Mutating a nanobody against the chaperone SycN

The target was the type III secretion chaperone SycN: MIEPGPDWWRAALADFGAGLGFADARAWTGDVLNLAVEEGKYLIDVERTGETVVLAVLRRAPVAEVEAKARLLLRATGFEHDHPFFLQAGLKGADVLVLAARVERAQSRGLFDALGLILGIYADMGL

The starting nanobody, numbered sequentially along its chain: QVQLQESGGGLVQAGGSLRLSCAASGITSPINLMAWYRQTPGKQRERIAIITFSGLPSYVDSVKGRFTISRDDAKNTMYLQMNSLIPEDTAVYYCNLLILRRLNPNPFWGRGTQVTVSS

Folding the sequences together gives this model.
Amino acid sequence: MIEPGPDWWRAALADFGAGLGFADARAWTGDVLNLAVEEGKYLIDVERTGETVVLAVLRRAPVAEVEAKARLLLRATGFEHDHPFFLQAGLKGADVLVLAARVERAQSRGLFDALGLILGIYADMGL
Amino acid sequence: QVQLQESGGGLVQAGGSLRLSCAASGITSPINLMAWYRQTPGKQRERIAIITFSGLPSYVDSVKGRFTISRDDAKNTMYLQMNSLIPEDTAVYYCNLLILRRLNPNPFWGRGTQVTVSS
Repeated sequence: MIEPGPDWWRAALADFGAGLGFADARAWTGDVLNLAVEEGKYLIDVERTGETVVLAVLRRAPVAEVEAKARLLLRATGFEHDHPFFLQAGLKGADVLVLAARVERAQSRGLFDALGLILGIYADMGL
Repeated sequence: QVQLQESGGGLVQAGGSLRLSCAASGITSPINLMAWYRQTPGKQRERIAIITFSGLPSYVDSVKGRFTISRDDAKNTMYLQMNSLIPEDTAVYYCNLLILRRLNPNPFWGRGTQVTVSS
């Protein structure tokens, strides 16, 4: 059963988009948001299911470096137990790193915080 | 133009405390992530604490329970309270900000401040 987007979700999307500098973020609707950054260098996917939201950042890595970068990503998510979000790391295809955060409704600035954290982890790896 | 100024470093005896500050100027958009790094002689720079936009902190194990990161958005300033200092905490401490501009991450670094913990 799919419920329509509740007021808290519309407010969360508007807050997220405004924090990123999108003037029209109050018009964003639906349960899925896809944003491409720097001609596809980063892809930001946000999906709501019920009161849980997954924010994922996909980042292409050079094929020669991808295994090393994937190991760093796994360490950053598997051994840092006090991150404020539950983080999951993955690899899509041969060379696309995925880092996702689970954001609960109760985390009111959660999308903006989660994006900053994920991009910070990538930046710390040289990405 | 974003500029960062660290302060509060110095010499302290083991068991003592210091409070580091990082004041940012030229901020025209929200700061997505703030962090403290440190670098000891002969080692790579290490991120030891972060704080998110809304104030959620995370720490590496070696400083948990002893160090506290905080931010004051009205002053665009980040703090690191360092308690129970040990000689292994001796390092240059750097502040780091991440600001998103049109979804592009833009890191900014301070010049660093020396902390020396004597036994």

All structures and outcomes here were computed, not measured.

With glycine in place of Ser58 in the binder's CDR2, predicted affinity rose. Serine had hydrogen-bonded to the target's Asp82, which glycine only grazed, but new contacts appeared elsewhere, including a backbone hydrogen bond from binder Asp61 to target Glu80. A small resettling may explain the gain. This design became the parent, the best so far and the base for further mutations.

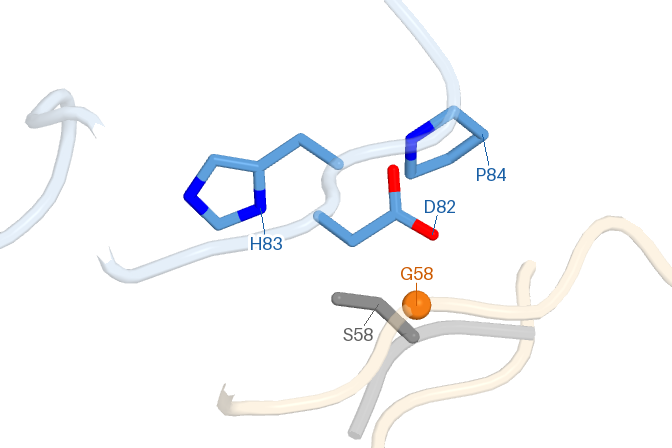
Glycine in place of Ser58 near target Asp82 and Pro84, with the old side chain gray, the new orange and target residues blue. Only one of the repeated predictions is pictured each time, with dashes for its possible hydrogen bonds; only those that persist from model to model count as bonds in the text.

With tyrosine in place of Leu56 in CDR2, modelled engagement faded. Leucine had rested against the target's Pro84 and Phe85, whereas tyrosine traded Phe85 for Asp113. The smaller, nonpolar leucine probably suited that hydrophobic patch better, and it stayed.

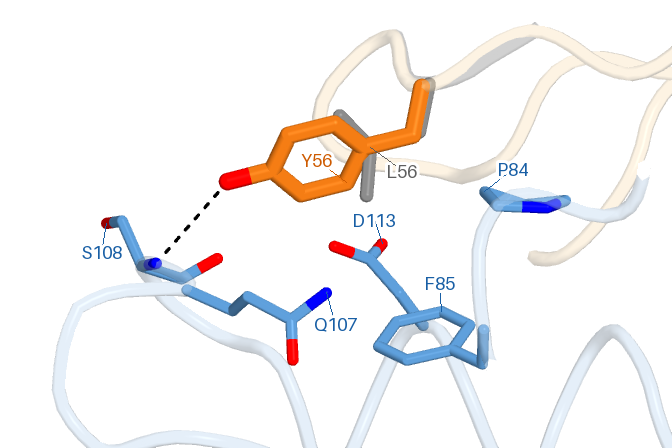
Tyrosine in place of Leu56, with target Pro84, Phe85 and Asp113.

After leucine went in place of Pro105 in CDR3, the binder was predicted to bind tighter. Proline had hardly reached the target's Tyr42 and Leu119. Leucine packed against both and against Glu38, to which its backbone also hydrogen-bonded. Better nonpolar contact and a backbone NH, which proline lacks, plausibly helped, although the whole pose also shifted. This became the parent.

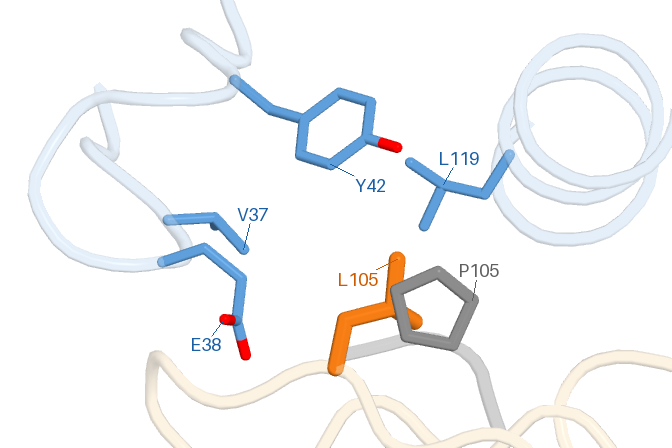
Leucine in place of Pro105, with target Glu38, Tyr42 and Leu119.

Predicted affinity stayed about the same with histidine in place of Phe53 in CDR2. Both rings lay against the target's Arg109 and Phe112, with a backbone hydrogen bond to Asp113. Histidine added a hydrogen bond to Arg109 for no evident benefit, and the parent was retained.

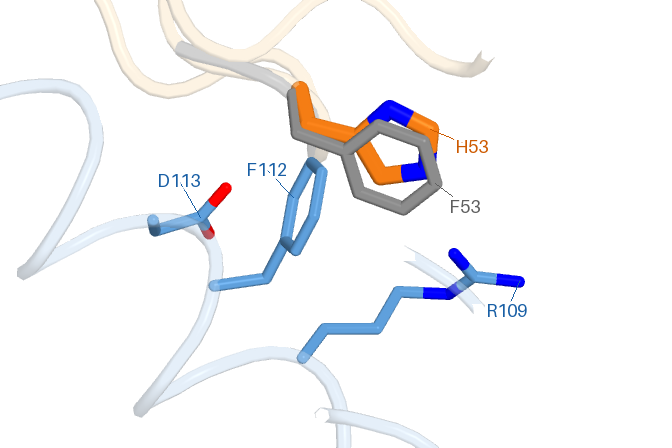
Histidine in place of Phe53, with target Arg109, Phe112 and Asp113.

With proline in place of Asn32 in CDR1, predicted recognition roughly equaled the parent's. Asparagine had only brushed the target's Phe112 and its neighbors. Proline packed against Phe112, but binder Leu100 lost touch with target Val37, perhaps offsetting that. The parent stood.

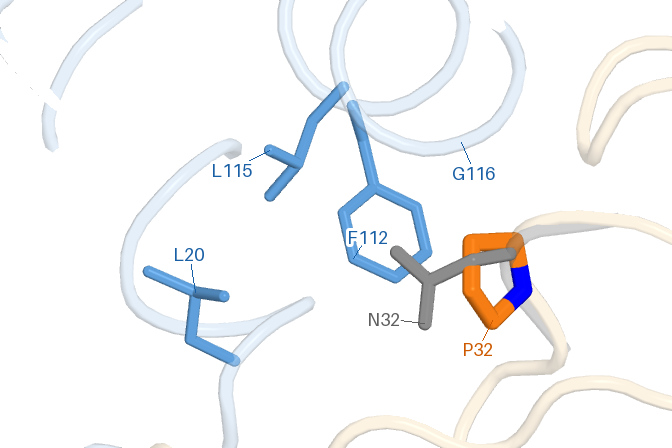
Proline in place of Asn32, with target Leu20, Phe112, Leu115 and Gly116.

With tryptophan in place of Leu105, predicted binding went down sharply. Tryptophan kept leucine's contacts with the target's Glu38 and Tyr42 but exchanged Leu119 for Ala123, and the contacts gained in the earlier pose shift vanished. The large ring probably did not fit where leucine had, so leucine stayed.

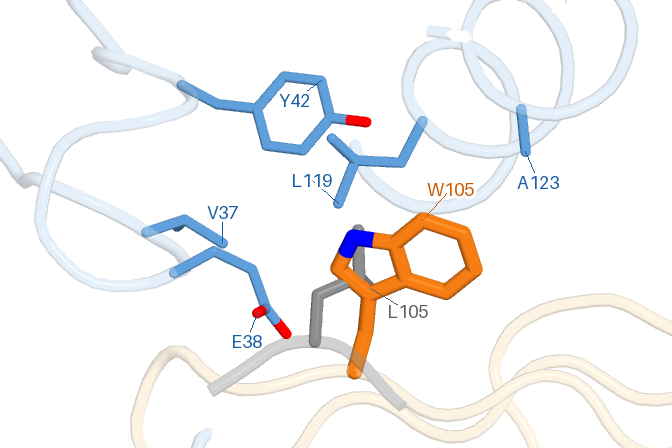
Tryptophan in place of Leu105, with target Glu38, Tyr42, Leu119 and Ala123.

When the binder received valine in place of Asn32, proline in place of Ser54, leucine in place of Tyr59 and arginine in place of Leu105, predicted affinity fell steeply. No reliable pose emerged. Proline could not have reproduced serine's hydrogen bonds to the target's Asp113, and arginine brought charge to a largely nonpolar site, but blame could not be assigned. The design was dropped.

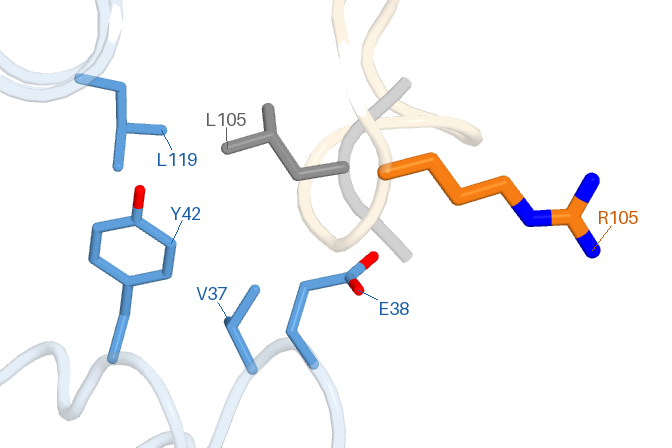
Arginine in place of Leu105, laid onto the parent's pose near target Glu38, Tyr42 and Leu119.

With valine in place of Thr52 in CDR2, computed engagement remained about steady. Valine, similar in shape but lacking a hydroxyl, still packed against the target's Asp113 without threonine's hydrogen bond to it. That bond therefore seemed dispensable, though the parent was kept.

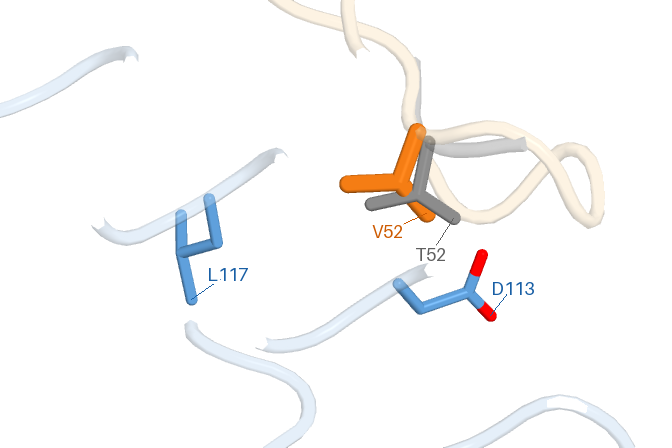
Valine in place of Thr52, with target Asp113 and Leu117.

After serine went in place of Pro30, proline in place of Asn32, histidine in place of Phe53 and arginine in place of Asn104, the binder was expected to bind tighter. Pro30 had leaned on the target's Gly19; serine hydrogen-bonded to that residue's backbone and joined the new proline and histidine against Phe112. In CDR3, Asn104 had scarcely met the target's Glu38, whereas arginine formed a salt bridge with Glu39. Pro32 and His53 had each been neutral alone, which pointed toward Ser30 or Arg104, but neither was isolated. All four passed into the new parent.

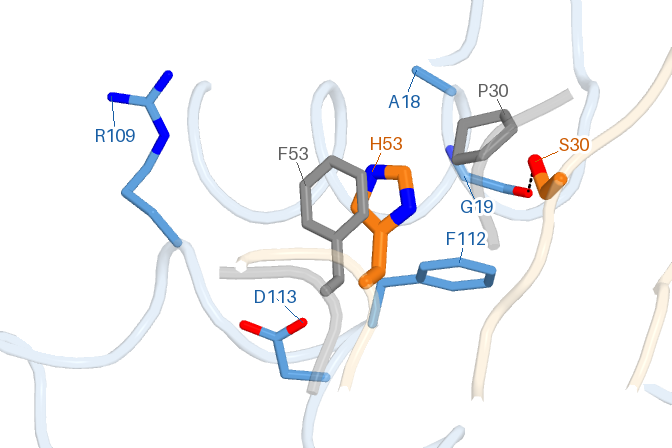
Histidine in place of Phe53 and serine in place of Pro30, with target Gly19, Arg109, Phe112 and Asp113.

Predicted affinity stayed about level with serine back in place of Gly58. Glycine had no stable contact, while serine hydrogen-bonded to the target's Asp82 and His83. Such bonds may barely repay the loss of bonds to water. Glycine remained, although its earlier advantage evidently depended on the surrounding design.

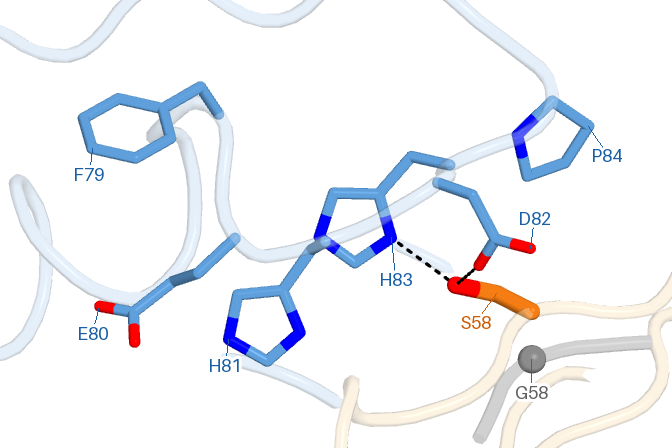
Serine in place of Gly58, with target Asp82 and His83.

With phenylalanine in place of Leu103 in CDR3, predicted recognition was close to the parent's. Both residues packed against the target's Phe22 and Val37 and made a backbone hydrogen bond with Glu38. The ring also reached target Leu20, but binder Leu100 lost that contact, suggesting an even trade. Leucine was kept.

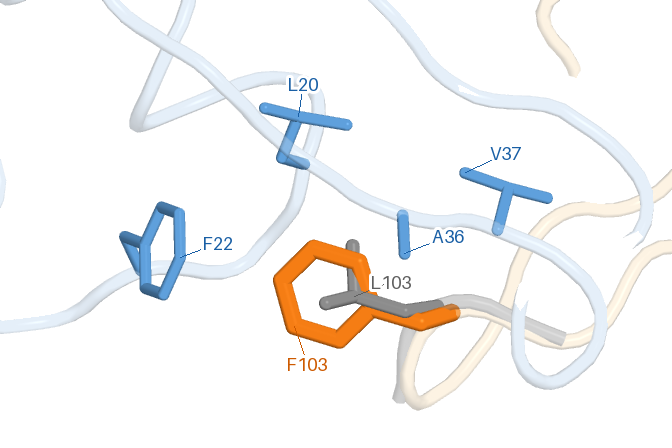
Phenylalanine in place of Leu103, with target Leu20, Phe22 and Val37.

With alanine in place of Ser54 in CDR2, predicted binding dropped a long way. The backbone hydrogen bond to the target's Asp113 survived, but the side-chain bond disappeared and several other contacts rearranged. Since only a hydroxyl had been removed, its pairing with the carboxylate appeared important, unlike that of Thr52. Serine stayed.

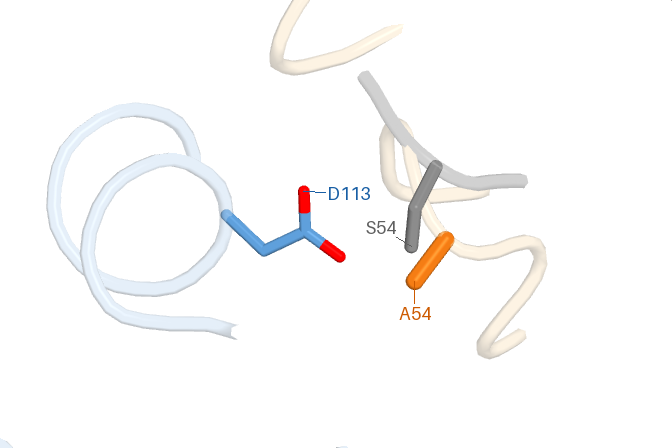
Alanine in place of Ser54, with target Asp113.

When tryptophan went in place of Ser54, predicted affinity also fell heavily. The ring lay against the target's Arg109 and Asp113 and the backbone bond persisted, but added packing apparently could not replace the hydroxyl. The parent was unchanged.

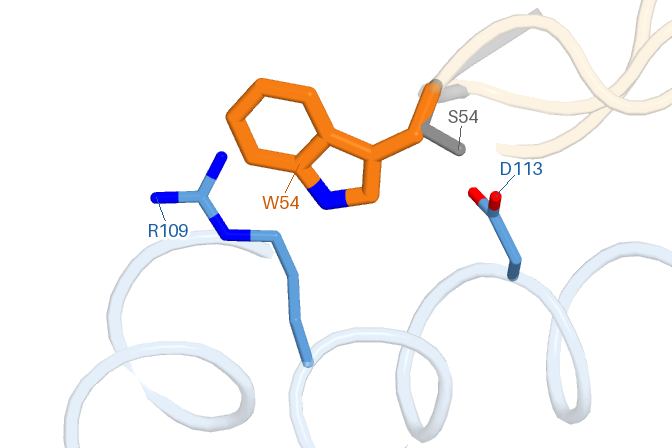
Tryptophan in place of Ser54, with target Arg109 and Asp113.

With aspartate in place of Leu33 in CDR1, modelled engagement faded drastically. Leucine had covered the target's helical Gly116, and the variant gave no dependable pose. Burying a carboxylate there, near target Asp113, was probably costly, and leucine was retained.

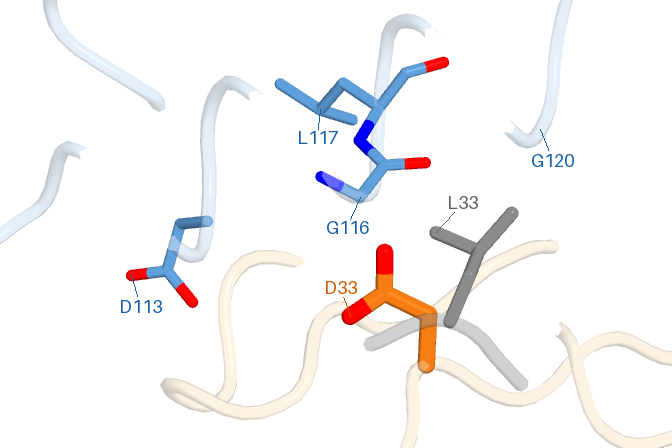
Aspartate in place of Leu33, laid onto the parent's pose near target Asp113, Gly116 and Leu117.

After leucine went in place of Pro32, phenylalanine in place of Leu33, tryptophan in place of Ser54 and serine in place of Leu98, the binder was predicted to bind far more loosely. The larger residues at 32 and 33 extended their contacts from the target's Phe112 and Gly116 to Leu119 and Gly120. However, Ser98 in CDR3 lost leucine's contact with target Ala123, and the side-chain bond to Asp113 was gone again. Trp54 had been very damaging alone, so the other mutations could not be judged. This design was set aside.

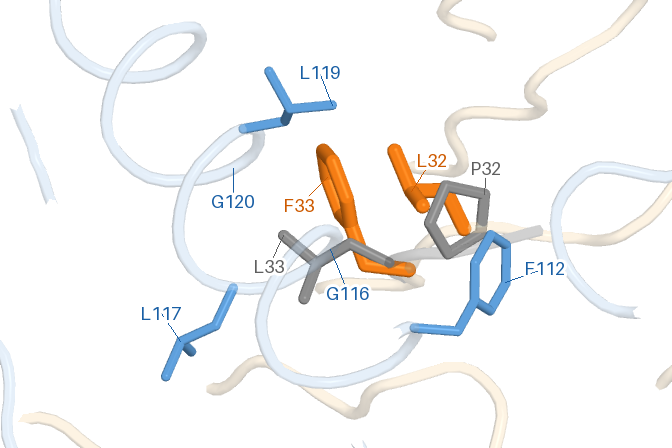
Leucine in place of Pro32 and phenylalanine in place of Leu33, with target Phe112, Gly116, Leu119 and Gly120.

The best design thus carried Ser30, Pro32, His53, Gly58, Arg104 and Leu105, and was predicted to bind far better than the starting nanobody: QVQLQESGGGLVQAGGSLRLSCAASGITSSIPLMAWYRQTPGKQRERIAIITHSGLPGYVDSVKGRFTISRDDAKNTMYLQMNSLIPEDTAVYYCNLLILRRLRLNPFWGRGTQVTVSS

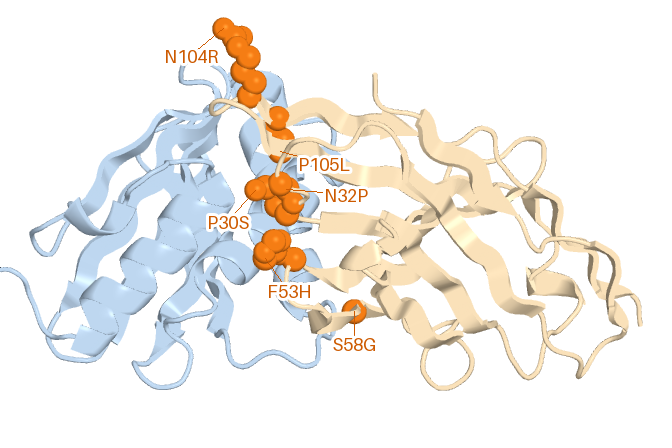
The final complex, with the target pale blue, the binder pale orange and side chains that differ from the start as orange spheres.

Overall, the predictions favored a binder that covered the target's Phe112 to Asp124 helix and reached the strand and loop around Glu38. They favored serine at binder position 54 to bond with target Asp113, and leucines at 33 over target Gly116, at 56 against Pro84 and Phe85, and at 105 beside Glu38 and Leu119. Binder Ser30 at target Gly19 and Arg104 at target Glu39 were favored only as part of a group. Framework Tyr37 and Arg47 hydrogen-bonded to target Asp124 and Gly120, respectively, but went untested. Binder position 52 accepted threonine or valine, 53 either ring tried, and 103 leucine or phenylalanine. The changes to avoid were losing the hydroxyl at 54, placing a negative charge at 33, and putting bulky aromatics at 56 or 105.